# An antibody Fv against a putative pre-16S rRNA nuclease

The site on the putative pre-16S rRNA nuclease of Blochmanniella pennsylvanica posed a mixed chemical problem. A binder had to cover aliphatic and aromatic side chains while satisfying polar strand residues and accommodating charged neighbours.

Target: MRDVNCVGIVMGFDFGTKHIGVAIGQKLTCTAQPLTVLQSQSGVPNWKRIRDIYNTWKPMIFVVGLPLKIDGSEQPITILAKIFAIQLKELFPVPVKMHDERFSTSEARLNYFKYYHDDLCARSNIKINAIAAGVILKSWLNKS

Starting Fv: VH: EVTLKESGPALVKPTQTLTLTCTFSGFLISLPGAIGGWIRQPPGKALEWLANITSEDKKAYNPSLKNRLTISKDTSKNQVVLTMTNMDPVDTATYYCARIYLISLDVWGQGTMVTVSS VL: DIQMTQSPSSLSASVGDRVTITCLASEDTRSPAAWYQQKPGKAPKLLIYATSTLESGVPSRFSGSGSGTDYTLTISSLQPEDFATYYCQQFPGGRTTFGGGTKVEIK

Predicted starting complex, target first:
């Protein structure tokens, strides 16, 4: 089966009720890099900031982490992440994929957090939530 | 602070193979998502991209030079290495390494001048 | 293969002038553009990434815009230190593609 070449940017989200981590990547390089963290107001995502980021990077697809319990069952944050994905699908003209966060290996996750610590990143104070979005997006890129 | 430094010979004879090394400081080329690249610039001419390599060894080459270029990395030394075969006087240029972060070359080495002559 | 056509290849301008440099991609790469400034004997320096975002320390007289295939670098009021060569760049699918450069000279 031929690999599908997909030029352009993919964008990953680590949804949380107070913070939403954002990462960008490309399918052809299979790379994901942390971008920023968005602050929510009383559990409401900052849709203006998400719109601004969308307009800047023009991603062709959104990837949202699916935060299941280790046994595969849902938890309260799982429901909220699904709602966030539905809202993204309603507001933006790009596909939204949910990705099971358990597909990240413990070693891969550790390497991302170990090496993206704020002191090692050249562009900005990268916060832990943006790194988590990078892990999610990289895991999705590896399985696609 | 992230810095990059190119090293290699300043003079190469025609037909010889050039090997250039880029050493990263303050940033690990093994970092997931890391991308390093090589660019050259003949005197008085435009920038010409040569090759990129990712932390997971995904490589891309300039199609016009593809059969002459090999890019690799040595994670134990935190280095990216470029090999270019069959050097010719037209390959005389300043060679730069750079890091790609967020779709741009945000850190460049100072460059190393390579002269190809008999 | 993606080609970036940068125009003009050179221009002459006076201090205080508004300068516009354009970069045309041979097709829509879905990649944002970056812009670099290079002075003689120096490595290029990143000015703008993500099409319109200024790199830290870059003066606000520089701006970038564009979408699709057409991208623009603007210097709103040219200063003596802005006489240099400027390059556009995109990163489609892990390949780095530069424009041919625009040399900005004193009139």
């Amino acid at each position: 089966m031929r690999d599908v070449n997909c030029v352009g940017i993919v964008m990953g989200f680590d949804f949380g009720t107070k913070h939403i981590g954002v990462a960008i990547g490309q399918k052809l390089t299979c790379t994901a890099q942390p971008l920023t963290v968005l602050q929510s107001q009383s559990g409401v995502p900052n849709w203006k900031r998400i719109r601004d980021i969308y307009n800047t990077w023009k991603p062709m697809i959104f990837v949202v982490g699916l935060p299941l319990k280790i046994d595969g069952s849902e938890q309260p944050i799982t429901i909220l992440a699904k709602i966030f994905a539905i809202q993204l699908k309603e507001l933006f003209p790009v596909p939204v994929k949910m990705h099971d966060e358990r597909f990240s290996t413990s070693e891969a996750r550790l390497n991302y957090f170990k090496y993206y610590h704020d002191d090692l990143c050249a562009r900005s104070n990268i916060k832990i939530n943006a790194i988590a979005a990078g892990v999610i997006l990289k895991s999705w890129l590896n399985k696609s | 602070e992230v810095t990059l430094k190119e090293s290699g010979p300043a003079l190469v004879k025609p037909t010889q193979t050039l090997t250039l090394t880029c050493t990263f400081s303050g940033f690990l080329i093994s970092l997931p998502g890391a991308i390093g690249g090589w660019i050259r610039q003949p005197p008085g001419k435009a920038l010409e991209w040569l090759a990129n390599i990712t932390s997971e060894d995904k490589k891309a080459y300039n199609p016009s030079l593809k059969n002459r270029l090999t890019i690799s990395k040595d994670t134990s030394k935190n280095q990216v290495v470029l090999t270019m075969t069959n050097m010719d006087p037209v390959d005389t240029a300043t060679y730069y390494c750079a890091r790609i972060y967020l779709i741009s070359l945000d850190v460049w080495g100072q460059g190393t001048m390579v002269t190809v002559s008999s | 293969d993606i080609q970036m056509t940068q125009s003009p290849s050179s221009l002459s301008a006076s201090v205080g002038d508004r300068v516009t440099i354009t970069c045309l991609a041979s097709e829509d790469t879905r990649s944002p553009a970056a812009w670099y400034q290079q002075k003689p004997g120096k490595a290029p320096k990143l000015l703008i990434y993500a099409t319109s975002t200024l790199e830290s320390g870059v003066p606000s007289r520089f701006s970038g815009s564009g979408s699709g295939t057409d991208y623009t670098l603007t210097i709103s009021s040219l200063q003596p230190e802005d006489f240099a060569t400027y390059y556009c760049q995109q990163f489609p699918g892990g390949r780095t593609t530069f424009g041919g450069g625009t040399k900005v000279e004193i009139k």

Every structure and outcome here was computed, and none was tested experimentally. Numbering is sequential along each chain; binder residues carry VH or VL, and all others belong to the target.

In the starting model, CDR-H3 lay against I9, I24, L35 and W57 and hydrogen-bonded to Q33 and P34. CDR-H1 met the helical tyrosines Y112, Y115 and Y116, while CDR-H2 reached T29, T31 and K138.

## CDR-H1 and the target tyrosines

Trial 1, VH L31→S, left predicted affinity about the same. Leucine had touched Y115 and Y116, whereas serine reached only Y115. The pose shifted and brought VH F27 against Y115 and C121, which may have offset the lost hydrophobic surface.

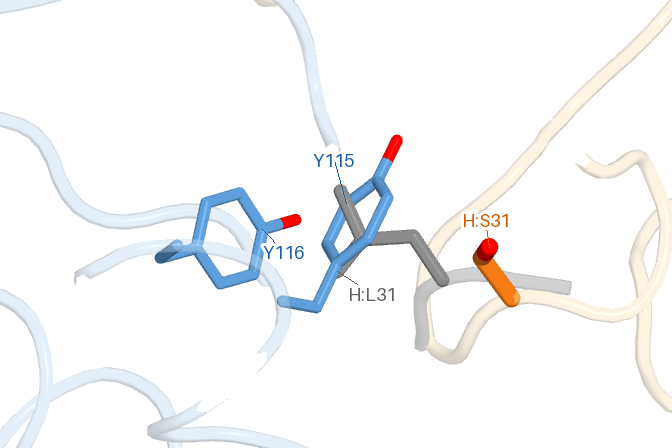
VH L31→S beside Y115 and Y116, with the old side chain in gray, the new one in orange and target residues in blue. Only one of the repeated predictions is pictured each time, with dashes for its possible hydrogen bonds; some don't hold up in repeat predictions, and the text doesn't count them.

Trial 2 combined VH P32→S + VL R95→L and also ranked level with the start. Serine kept proline's contact with Y112 but lost the backbone hydrogen bond to Y116. In CDR-L3, leucine found M1 and V4 in a shifted pose, where arginine had lacked a stable partner. The starting Fv remained the working design.

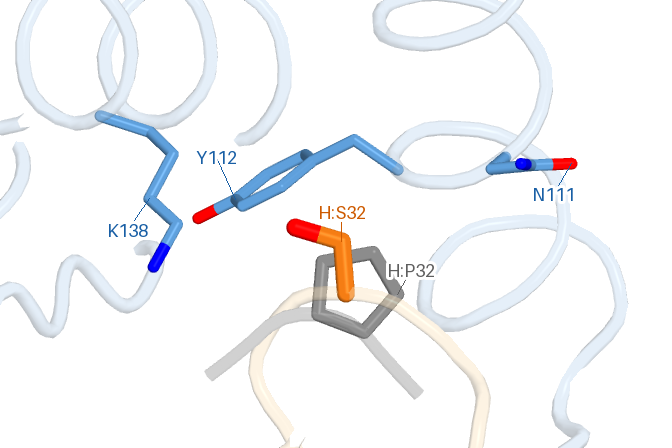
VH P32→S with N111, Y112 and K138.

## The light chain and CDR-H1 around Q26 and T31

In trial 3, VL E55→Q + VL F91→N ranked slightly better, and both mutations entered the working design. Glutamine in CDR-L2 gave up the salt bridge to R123. Asparagine in CDR-L3 kept the backbone hydrogen bond to Q26 but lost the ring's contact with it. These losses did not explain the gain, though a small amide may have suited polar Q26 better.

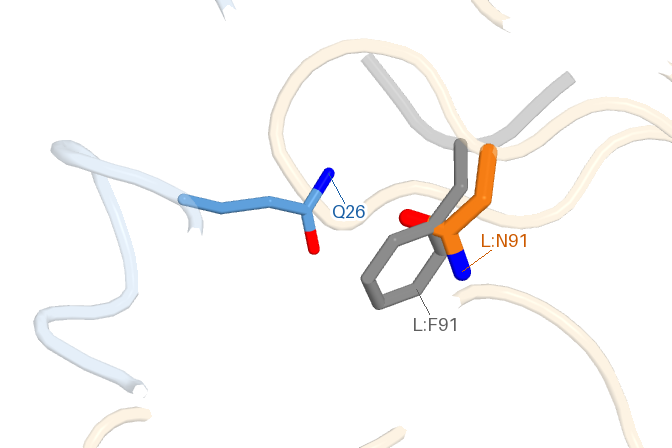
VL F91→N next to Q26.

With VH L31→S + VL G94→T in trial 4, predicted affinity decreased, and neither was kept. Serine still touched Y115, and threonine in CDR-L3 rested on T29, which glycine had only grazed. Elsewhere, VL N91 lost its backbone hydrogen bond to Q26 and VH R99 its salt bridge to D119, possibly outweighing new contacts around L120 and C121.

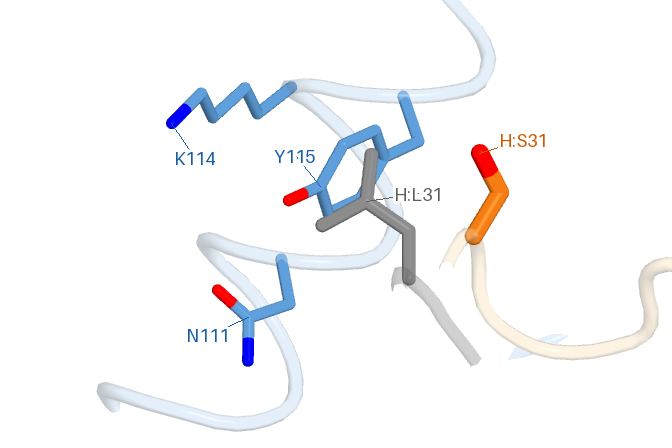
VH L31→S with N111, K114 and Y115.

Trial 5, VH I35→N + VL N91→V, was predicted to bind far worse and was discarded. VH I35 in CDR-H1 had lain against T31, and the backbone of VL N91 had bonded to Q26. The mutant could not be placed reliably, so its contacts were unknown. Either a polar group replacing isoleucine or a branched valine distorting CDR-L3 could have been responsible.

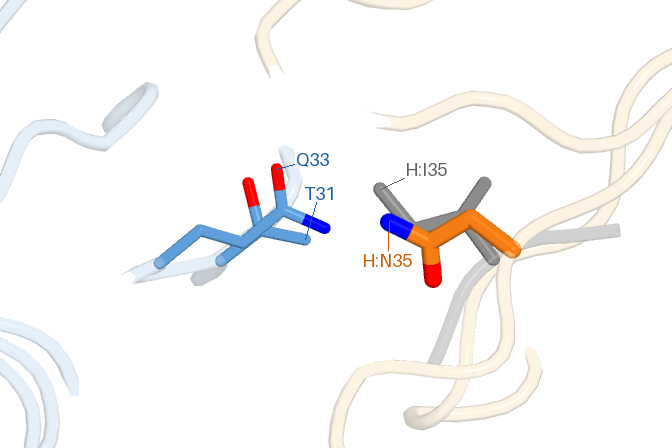
VH I35→N with T31 and Q33.

Trial 6 tested VL G94→T alone, and the predicted effect was neutral. Threonine settled against L28, whereas glycine had brushed Q26 and T29; it was not retained. The decrease in trial 4 therefore seemed to require VH S31, either in that background or together with threonine.

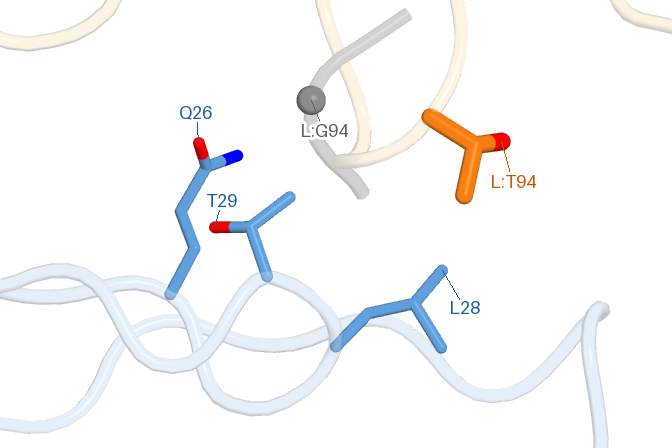
VL G94→T among Q26, L28 and T29.

## The strand glutamines Q33 and Q26

VH F27→I + VH G33→V, both in CDR-H1, made no appreciable difference to the ranking in trial 7. Isoleucine touched D119 where phenylalanine had touched Y115. Valine met P34, Y116 and L120 in a shifted pose but lost glycine's backbone hydrogen bond to Q33. The exchanges apparently balanced, and the working design stayed as it was.

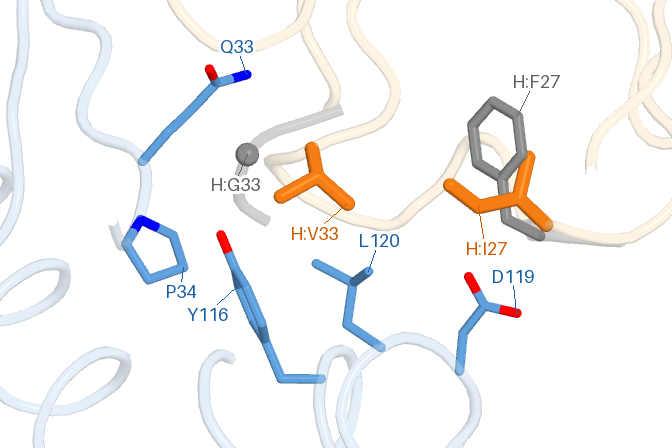
VH F27→I + VH G33→V with Q33, P34, Y116, D119 and L120, the old binder overlaid on the new pose.

Trial 8 made the reversion VL N91→F, which ranked worse. The ring returned to Q26 and the backbone hydrogen bond persisted, but the pose moved and the salt bridges from VH E56 to K138 and VH R99 to D119 disappeared. Asparagine stayed, and this isolated comparison suggested that it had supplied the gain in trial 3.

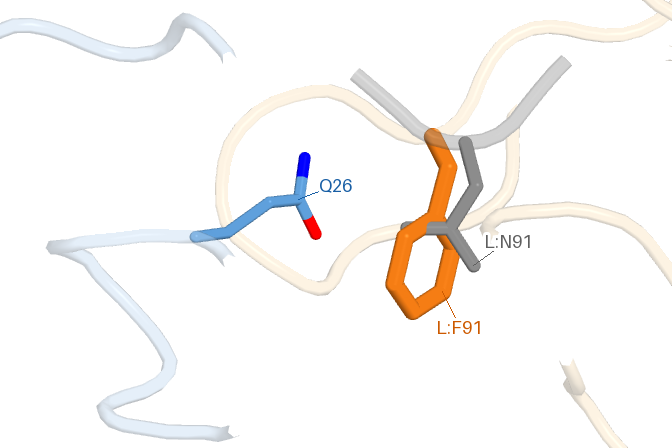
VL N91→F beside Q26.

In trial 9, VH G33→D increased predicted affinity and joined the working design. Aspartate preserved the backbone hydrogen bond to Q33, added side-chain contact with Q33 and Y116, and hydrogen-bonded to Y116. Salt bridges from VH R99 to D119 and VH D106 to R123 were lost. A carboxylate can accept a hydrogen bond from a tyrosine hydroxyl, which may explain why aspartate helped when the valine-containing variant had not.

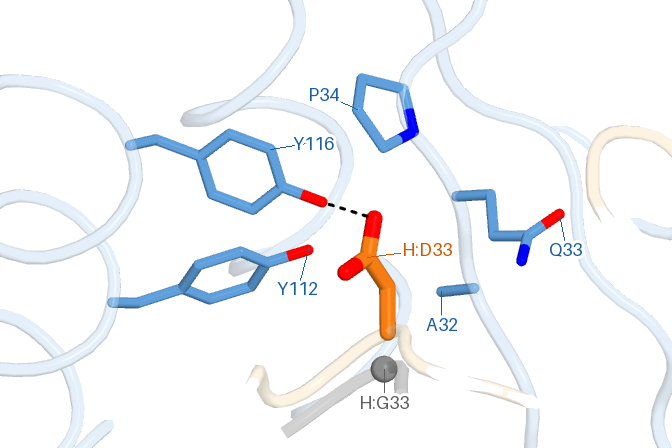
VH G33→D with A32, Q33, P34, Y112 and Y116.

## The W57 patch and the target's N-terminus

Trial 10 introduced VH I103→M + VL G93→Y, with a slightly positive predicted effect, and both were carried forward. Methionine in CDR-H3 kept isoleucine's contacts with I9, Q26 and W57 but lost I24. Tyrosine in CDR-L3 extended to R2 and V7, whereas glycine had only skimmed Q26, L28 and T29. Either the added aromatic surface or methionine's flexibility could have helped.

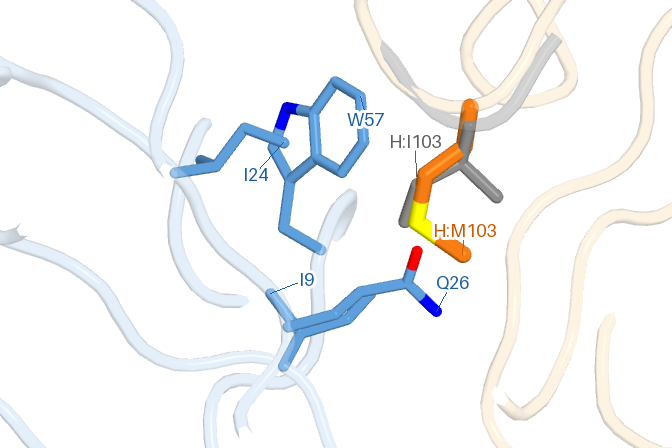
VH I103→M among I9, I24, Q26 and W57.

## CDR-H1 and CDR-H2 near Y115 and K138

After VH L31→Y + VH S55→A in trial 11, predicted affinity was essentially unchanged. Tyrosine stayed against Y115, as leucine had, and added a hydrogen bond to its backbone. Alanine in CDR-H2 lost serine's marginal contact with K138. VH L28 also left Y115 and VH L102 left W57, perhaps cancelling any benefit. Neither mutation was adopted.

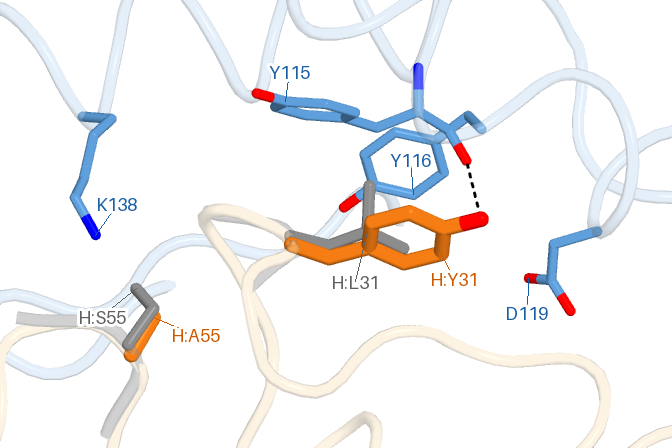
VH L31→Y + VH S55→A with Y115, Y116, D119 and K138.

Trial 12, VH T54→N + VH E56→D in CDR-H2, ranked alongside the working design and did not replace it. Asparagine maintained contact with T31 and added a hydrogen bond to the T29 backbone. The shorter aspartate still formed the salt bridge to K138, suggesting that either acid could span the gap.

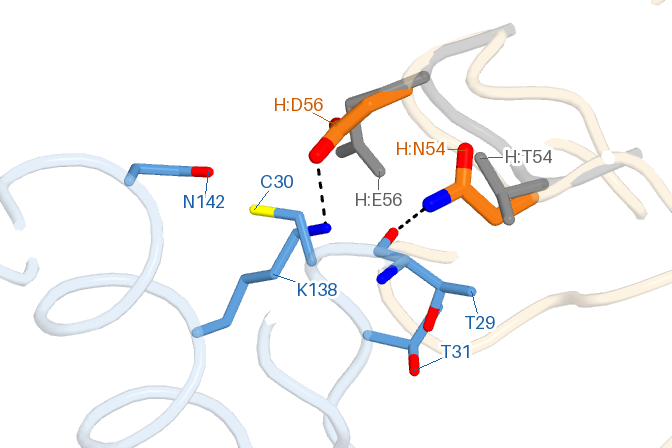
VH T54→N + VH E56→D with T29, C30, T31, K138 and N142.

## CDR-H3 and its neighbouring loops

The predicted effect of VH M103→L + VL N91→F in trial 13 was negative, and the pair was dropped. Leucine touched I9, Q26 and W57 just as methionine had. Phenylalanine lay against Q26 and formed a backbone hydrogen bond to it, where asparagine had by now made only faint contact. These local contacts did not explain the decrease, although it agreed with trial 8, and VH L102 lost W57.

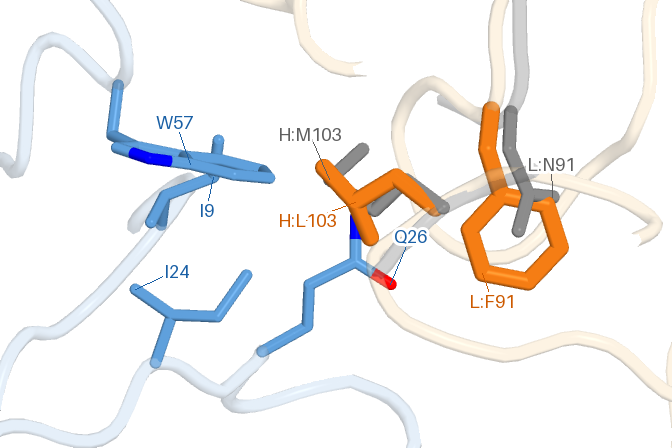
VH M103→L + VL N91→F with I9, I24, Q26 and W57.

Trial 14, VL P92→Q + VL Y93→D in CDR-L3, was predicted to bind about equally well and was not kept. Glutamine, like proline, scarcely reached Q26. Aspartate retained V7, exchanged R2 for L28 and hydrogen-bonded to the G8 backbone. An aromatic ring thus appeared dispensable at VL 93.

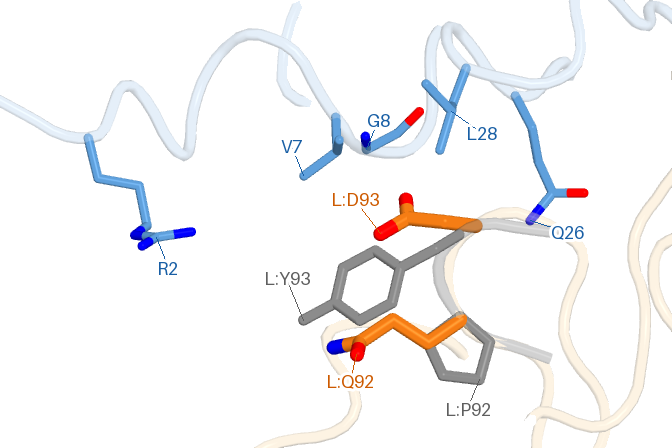
VL P92→Q + VL Y93→D with R2, V7, G8, Q26 and L28.

In trial 15, VH L31→I + VH M103→L ranked worse, leaving the working design unchanged. Isoleucine in CDR-H1 added Y116 to the existing Y115 contact, while the new leucine in CDR-H3 kept Q26 and W57 but lost I9. VH L102 again parted from W57. Leucine at VH 103 may therefore have disturbed its neighbour, although it was never tested alone.

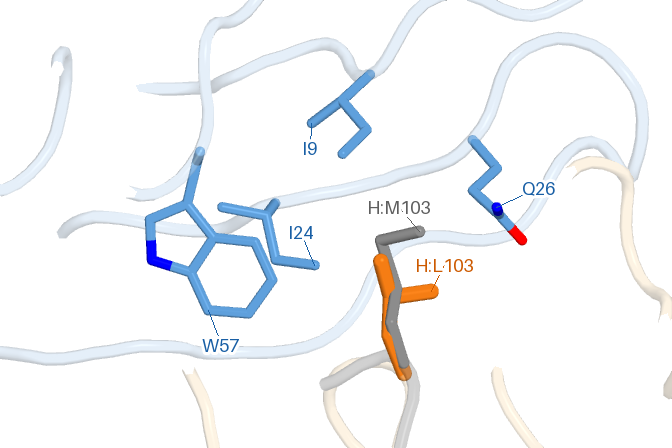
VH M103→L among I9, I24, Q26 and W57.

## The whole interface

The best design came from trial 10 and ranked far better than the start. It carried VH G33→D + VH I103→M + VL E55→Q + VL F91→N + VL G93→Y, and its interface was modelled with confidence.

Final Fv: VH: EVTLKESGPALVKPTQTLTLTCTFSGFLISLPDAIGGWIRQPPGKALEWLANITSEDKKAYNPSLKNRLTISKDTSKNQVVLTMTNMDPVDTATYYCARIYLMSLDVWGQGTMVTVSS VL: DIQMTQSPSSLSASVGDRVTITCLASEDTRSPAAWYQQKPGKAPKLLIYATSTLQSGVPSRFSGSGSGTDYTLTISSLQPEDFATYYCQQNPYGRTTFGGGTKVEIK

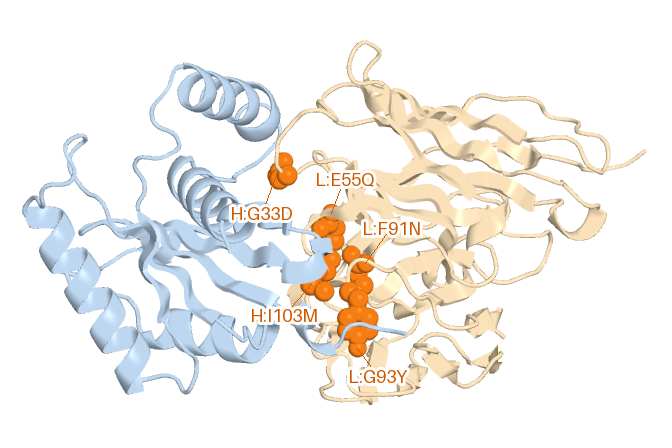
The final complex, with the target in pale blue, the binder in pale orange and side chains that differ from the start as orange spheres.

The predictions favored a hydrophobic CDR-H3, with VH L102 and VH M103 covering I9, I24, L35 and W57, beside hydrogen bonds to Q33 and P34. The clearest preferences were for aspartate at VH 33, bonding to both Q33 and Y116, and for asparagine over phenylalanine at VL 91 near Q26. The best model also kept VH I35 against T31 and an acid at VH 56 facing K138.

VL 93 accommodated tyrosine or aspartate near V7, no replacement tried for VH L31 improved the ranking, and salt bridges to R123 appeared expendable. The predictions argued against phenylalanine at VL 91 and, on the evidence of paired mutations only, against leucine at VH 103, VH S31 with VL T94, and especially VH N35 with VL V91.